The target is a response regulator from Litorimonas, possibly a single domain of it.

Target sequence: MSKSVLIVEDDPLIAMDMEDFFESKNYDILGPAFNVADALNLLKDNQPDCATLDYNLGKETSVPIADILYNSNVPFVFVTGRMAEIKRENDLPSAPVLTKPVHYTEILAHFD

Starting minibinder: PKFYVYKVKRKTKNGKTYVFALVDENGNTTYFKDVSELLKYAKSVSPEFLREVFKEVKRLLRQ

In silico complex, binder last:
């Protein structure tokens, strides 16, 4: 039985590229979700084995998604273009933070 | 609301290329020069539409 990964990324081209990568590693894809609302809807009925969260989703951040995953003991990583933005967040759940540009193999290394 | 997405072969001075056609529920066709423009448009319409167009684009690209 394959593992599932939730991909949260607001750029659909990047999301497609990530989906292709994780599928090539025999993951089932949950999503991709392009915003917080999409991700929360997916999480109502599904629990992924792991997740990759772009920190910035345009007008919002992925923190609400991270809160749910953290409380459900689902491992995840943040991906950000600006580490300083993430460090200003007072209530951020503990998780690895990767700065762009990121190799997807770096993301994968955190899931096992 | 239903729509159709398909690739259209187009001849240019630099050879042949593909553009993407979106046919909306009223039968109007809009052409996009690449996947990026199509997905950007879909994102501007709604999250639900983006998700549906994303699925169709993945299907077309995997053919």
């Amino acid at each position: 039985m394959s593992k599932s990964v939730l991909i949260v990324e607001d750029d659909p081209l990047i999301a497609m590229d990530m989906e292709d990568f994780f599928e090539s590693k025999n993951y089932d894809i949950l999503g991709p979700a392009f915003n917080v609302a999409d991700a929360l809807n997916l999480l109502k009925d599904n629990q992924p084995d792991c997740a990759t969260l772009d920190y910035n989703l345009g007008k919002e951040t992925s923190v609400p998604i991270a809160d749910i995953l953290y409380n459900s003991n689902v491992p995840f990583v943040f991906v950000t273009g600006r580490m300083a933005e993430i460090k200003r967040e007072n209530d951020l759940p503990s998780a690895p933070v990767l700065t762009k540009p990121v190799h997807y193999t770096e993301i994968l290394a955190h899931f096992d | 609301p239903k729509f159709y997405v398909y690739k259209v072969k187009r001849k240019t001075k630099n050879g042949k290329t593909y553009v993407f056609a979106l046919v909306d529920e009223n039968g109007n066709t809009t052409y996009f020069k690449d996947v990026s423009e199509l997905l950007k448009y879909a994102k501007s319409v709604s999250p639900e539409f983006l998700r549906e167009v994303f699925k169709e684009v993945k299907r077309l690209l995997r053919q």

Every structure and outcome here comes from a prediction model; no binding was measured.

Problem. The starting binder, our first working design, has no reliably modelled position on the target, so its contacts are unknown. Would Arg51→Lys and Arg62→Lys, in its second helix, leave binding unaffected?

Solution. No, predicted binding drops. Both substitutions preserve positive charge, and neither contacts nor a reason can be assigned. The working design stays.

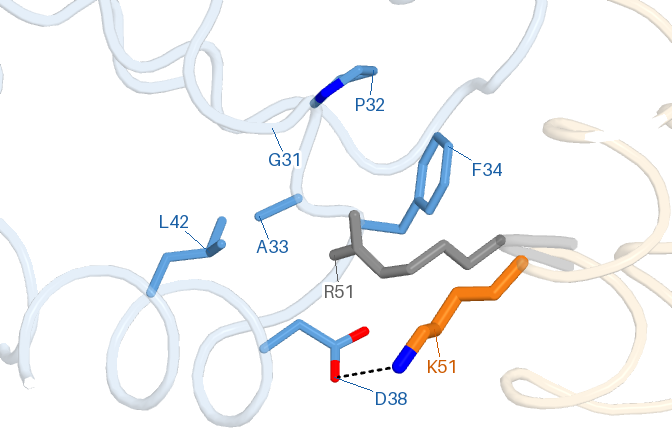
Arg51→Lys near target Pro32, Phe34 and Asp38, with the old side chain gray, the new one orange and target residues blue. Each close-up shows one of several predicted models, with close polar atoms joined by dashes; the text follows the consensus of the predictions, so the two can differ.

Problem. In which direction does Val35→Ala, in the first helix, push binding when combined with Arg51→Gln and Arg62→Lys?

Solution. Downward, in the model. The variant sheds bulk and charge but finds no definite placement, and is dropped.

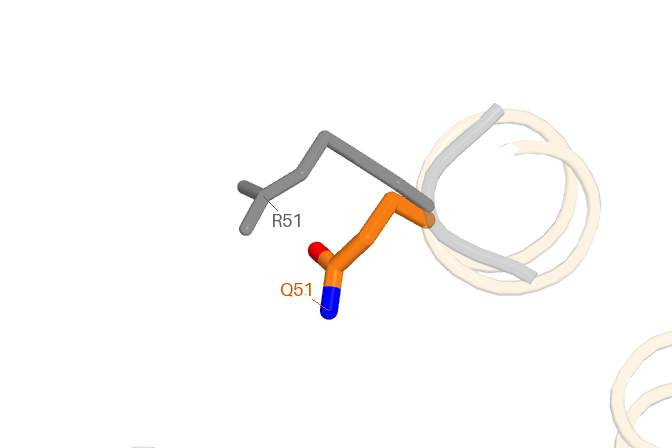
Arg51→Gln in superimposed binders, with no target residue near enough to draw.

Problem. Ser36→Phe puts an aromatic ring on the first helix. Keep or toss?

Solution. Toss; predicted binding worsens. The added hydrophobic surface does not settle the binder on the target.

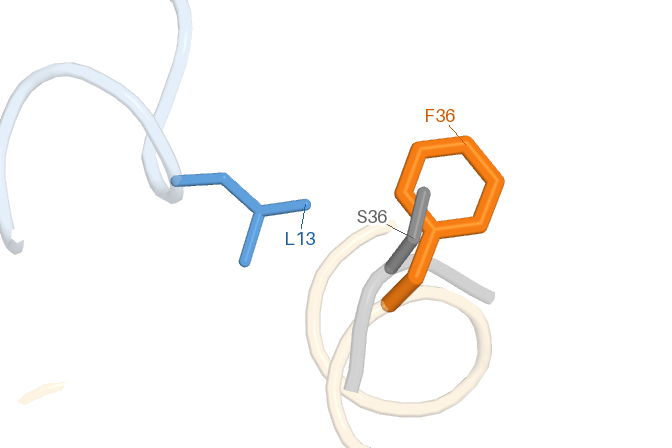
Ser36→Phe beside target Leu13.

Problem. Rate Leu39→Trp in the first helix, with Lys58→Asn and Arg62→Tyr in the second: helps, hurts or neutral?

Solution. Hurts, by prediction, so it is discarded. Two rings replace a leucine and an arginine, but the placement remains too uncertain to explain the result.

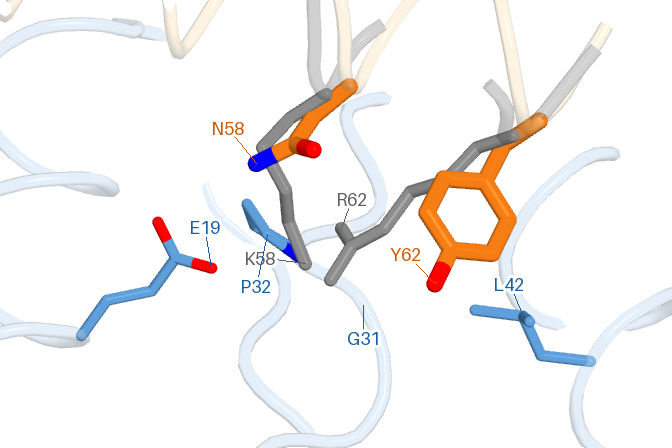
Arg62→Tyr and Lys58→Asn in superimposed binders, with target Glu19, Gly31 and Pro32.

Problem. Lys43→Leu, Arg51→Met and Leu61→Phe make both helices more hydrophobic. Upgrade or downgrade?

Solution. A predicted downgrade, also discarded. Losing positive charge may be unhelpful against an acidic target, though no dependable contacts confirm this.

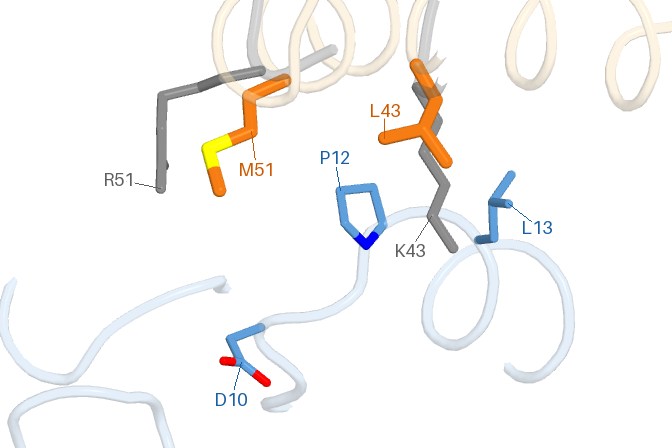
Arg51→Met and Lys43→Leu in superimposed binders, with target Asp10, Pro12 and Leu13.

Problem. Would Lys43→Arg with Leu61→Phe leave binding unaffected?

Solution. No, computed binding falls, although charge is preserved this time. The complex stays unresolved and the pair is set aside.

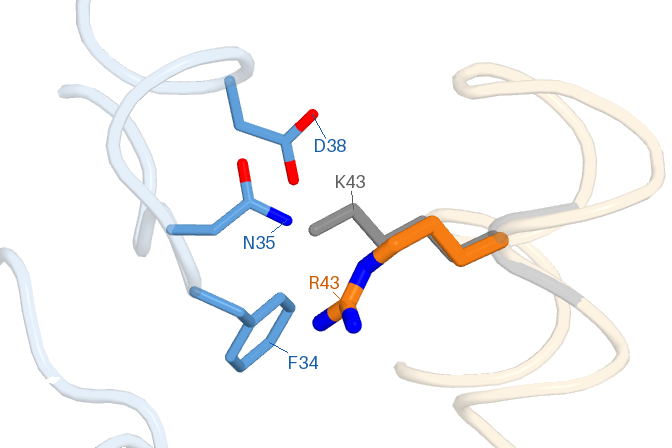
Lys43→Arg in superimposed binders, with target Phe34, Asn35 and Asp38.

Problem. Which way do Val35→Ala, Leu39→Phe and Arg51→Thr push binding?

Solution. The prediction moves downward and the set is rejected. With simultaneous substitutions and no trustworthy complex, none can be blamed individually.

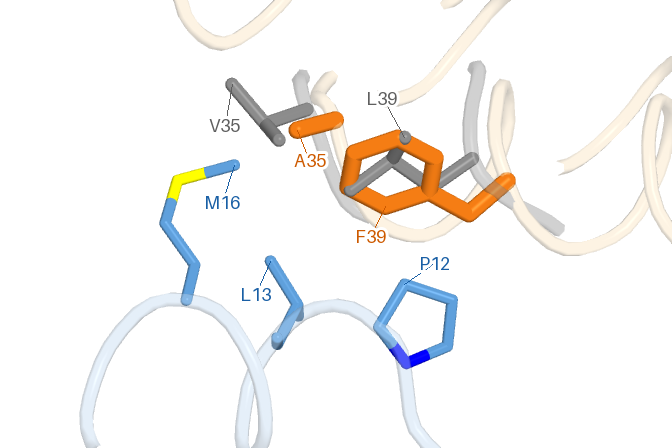
Leu39→Phe and Val35→Ala near target Pro12, Leu13 and Met16.

Problem. Leu39→Gln adds polarity to the first helix, while Phe54→Leu and Val57→Phe relocate a ring along the second. Keep or toss?

Solution. Toss; modelled binding worsens, again without interpretable contacts.

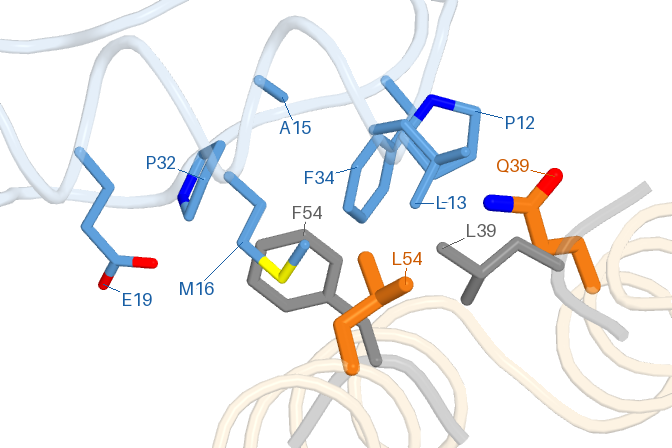
Phe54→Leu and Leu39→Gln near target Pro12, Met16 and Phe34.

Problem. Rate Arg51→Ser alone: helps, hurts or neutral?

Solution. It is predicted to hurt, and arginine stays. This isolated substitution suggests that length or charge matters here, although no target partner can be identified.

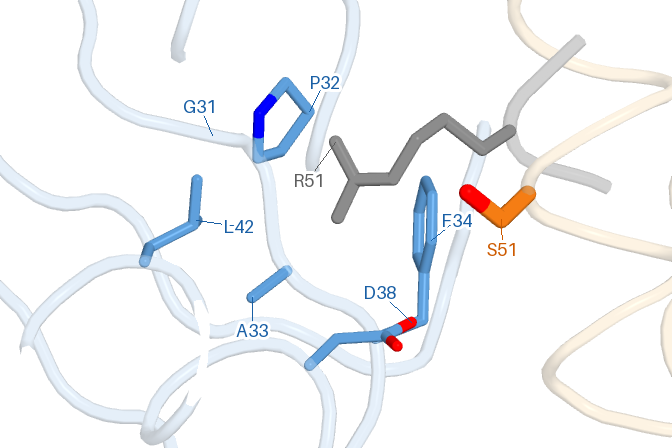
Arg51→Ser near target Pro32, Phe34 and Asp38.

Problem. Phe54→Tyr adds one hydroxyl to a second-helix ring with no established contacts. Upgrade or downgrade?

Solution. A predicted upgrade, and the new working design. The binder now takes a definite position, with Tyr54 nestled against the target's Pro12, Met16, Pro32 and Phe34. It also hydrogen-bonds to target Glu19 and the backbone of Met16. Phenylalanine offers the same ring but no side-chain hydrogen bonds, so the hydroxyl probably fixes the ring's place on this hydrophobic patch.

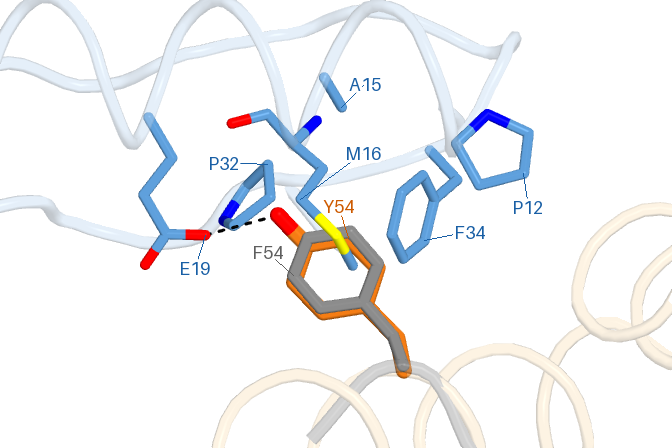
Phe54→Tyr among target Pro12, Met16, Glu19, Pro32 and Phe34.

Problem. Binder Arg10, on the second strand, has no lasting target contact, and Ser36 only grazes target Leu13. Would Arg10→Ile with Ser36→Arg leave binding unaffected?

Solution. No, predicted binding rises, and both are kept. Arg36 rests against Leu13, plausibly using its long aliphatic stem, while Ile10 stays out of the interface. The gain comes despite binder Lys58 losing a salt bridge to target Glu23. Arg36 is the likelier contributor, but is not tested alone here.

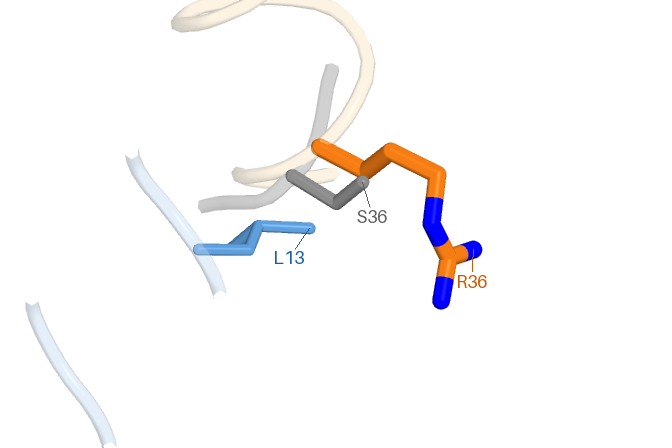
Ser36→Arg beside target Leu13.

Problem. Binder Leu39 lies against target Pro12 and Leu13, and binder Leu50 against Pro12 and Phe34. In which direction do Leu39→Ser and Leu50→Val push binding?

Solution. Sharply downward in the model, which can no longer place the binder reliably. Shortening both side chains probably strips away hydrophobic cover around Pro12, though their shares cannot be separated. Both leucines stay.

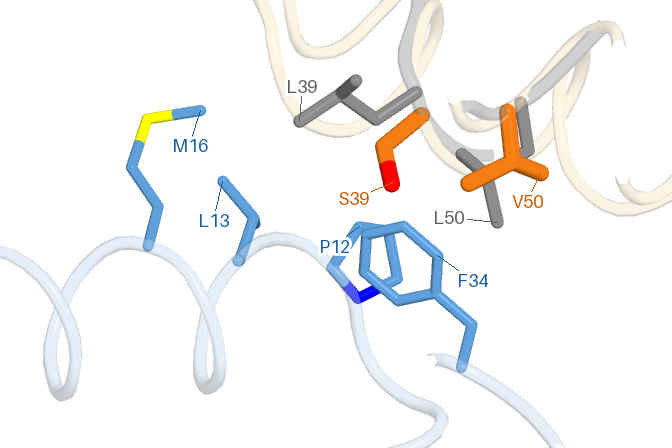
Leu39→Ser and Leu50→Val in superimposed binders, with target Pro12, Leu13, Met16 and Phe34.

Problem. Binder Arg51 leans on target Phe34. Arg51→Tyr: keep or toss?

Solution. Toss; predicted binding worsens greatly and the defined placement disappears. Pairing two aromatic rings sounds attractive, but arginine's reach, flexibility and charge may all matter. The poorer result with serine, and with lysine alongside another substitution, fits that reading.

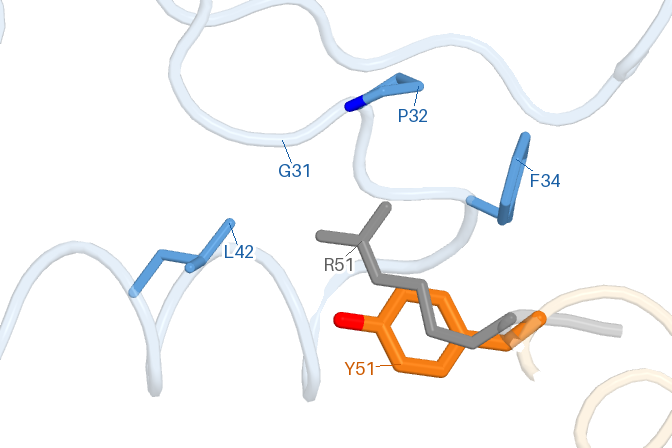
Arg51→Tyr near target Gly31, Pro32 and Phe34.

Problem. Binder Lys58 touches and forms a salt bridge with target Glu19; neighboring Arg59 has no persistent partner. Rate Lys58→Arg with Arg59→Ala: helps, hurts or neutral?

Solution. Helps, by prediction, and both carry forward. Arg58 lies along target Met16 and forms salt bridges with Glu19, Asp20 and Glu23. Its broad guanidinium group probably suits this acidic cluster better than lysine's single amine. Ala59 makes no lasting contact, while binder Leu61 now meets Met16 and binder Arg62 pairs with Glu19. The credit belongs to the two substitutions jointly.

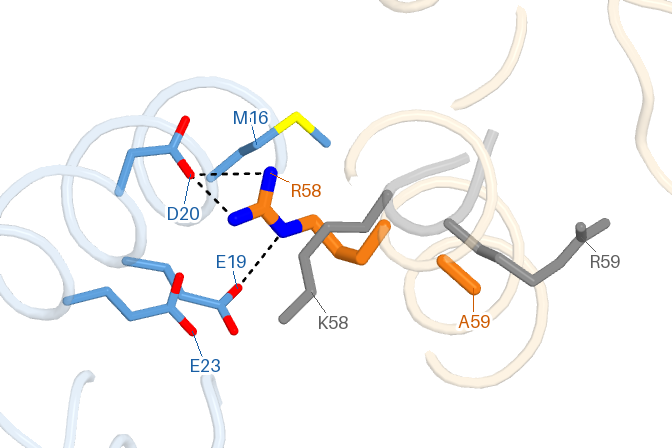
Lys58→Arg and Arg59→Ala near target Met16, Glu19, Asp20 and Glu23.

Problem. Binder Leu39 now touches only target Pro12. Binder Lys43 makes a salt bridge and a backbone hydrogen bond with target Asp10, and Lys55 has no regular partner. Are Leu39→Phe, Lys43→Arg and Lys55→Arg an upgrade or a downgrade?

Solution. A predicted upgrade; all are adopted. Phe39 spans target Pro12, Leu13 and Met16, suggesting that the larger ring covers the patch better. Arg43 retains the hydrogen bond but not the salt bridge, and Arg55 has no stable contact.

Elsewhere, binder Val35 meets target Leu13, Arg36 pairs with target Asp11, and Arg51 regains contact with target Phe34, while the Leu61 and Arg62 contacts from the previous step vanish. Phe39 and Arg43 each appeared in rejected variants earlier, so their value may depend on the accompanying substitutions and an already anchored binder.

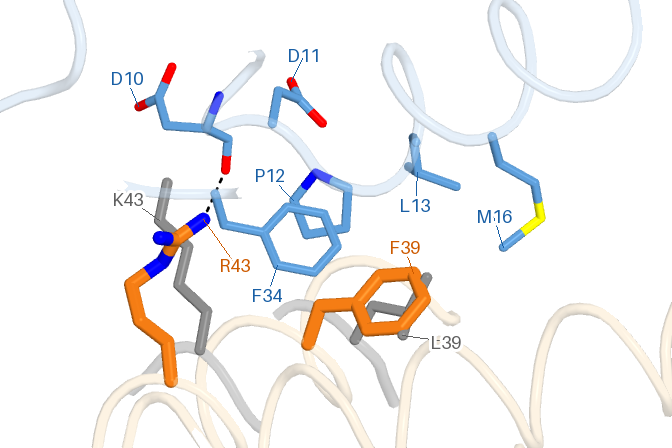
Leu39→Phe and Lys43→Arg near target Asp10, Pro12, Leu13 and Met16.

Problem. Binder Arg36 sits against target Leu13 and forms a salt bridge with Asp11. Would Arg36→Asn leave binding unaffected?

Solution. No, computed binding drops, so arginine stays. Asn36 still touches Leu13 but loses the salt bridge. Charge and reach therefore seem to matter beyond simple contact, consistent with the earlier failure of phenylalanine here.

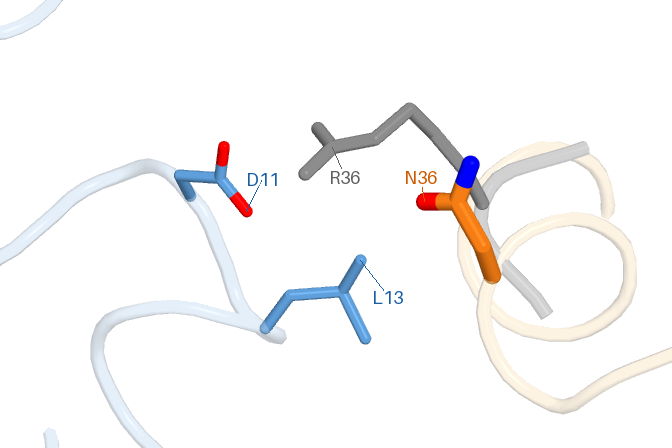
Arg36→Asn beside target Asp11 and Leu13.

Problem. Binder Val19, on the third strand, and Lys33, in a loop, lack lasting target contacts; Val35 touches target Leu13. Which way do Val19→Gly, Lys33→Arg and Val35→Ala push binding?

Solution. Upward, in the model, and all are kept. Gly19 and Arg33 make no stable contacts, and Ala35 only brushes Leu13. These contacts do not explain the gain.

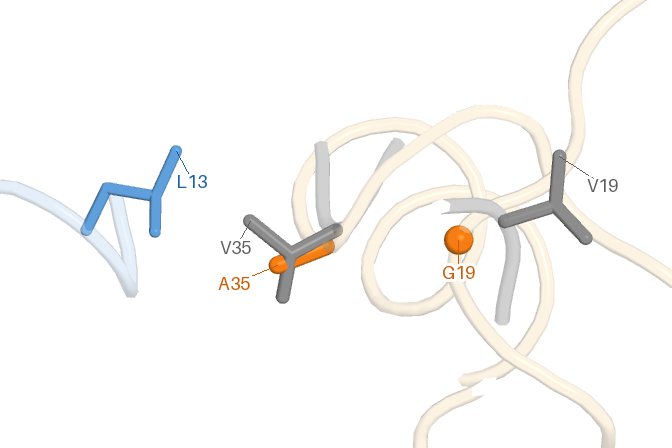
Val35→Ala and Val19→Gly, with target Leu13.

This last variant is the best overall, with a confidently modelled interface and far better predicted binding than the start.

Final sequence: PKFYVYKVKIKTKNGKTYGFALVDENGNTTYFRDARELFKYARSVSPEFLREVYREVRALLRQ

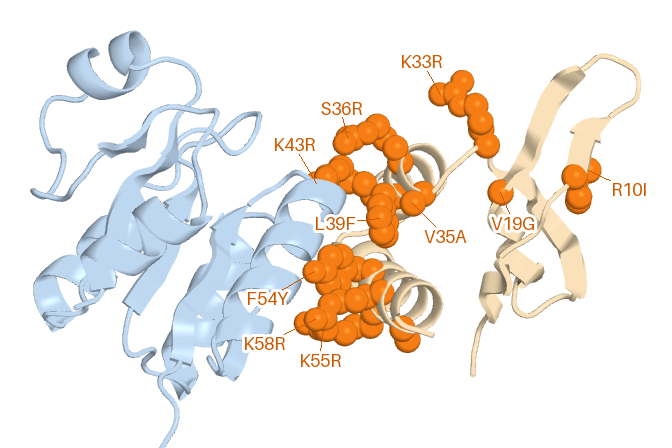
The final complex, with the target pale blue, the binder pale orange and side chains that differ from the start shown as orange spheres.

Against this target, the predictions favor a hydrophobic center bordered by arginines. At the center, binder position 54 wants tyrosine, whose ring meets target Pro12, Met16, Pro32 and Phe34 while it hydrogen-bonds to Glu19 and the Met16 backbone. Beside it, large nonpolar side chains are favored: Phe39 over target Pro12, Leu13 and Met16, and Leu50 against Phe34.

Around the border, long positive side chains reach the target's acids. Binder Arg36 pairs with Asp11, and Arg51 with Asp38 while touching Phe34. Arg58 engages Glu19, Asp20 and Glu23, supported in the final model by Arg55 at Glu19 and Arg62 at Asp20 and Glu23. Binder Arg43 and Arg55 also hydrogen-bond to the target backbone at Asp10 and Gly31, respectively, though their individual benefits are untested.

The predictions disfavor shrinking positions 39 and 50 together, replacing Arg36 or Arg51 with a short neutral residue, and putting an aromatic ring at either of those border positions.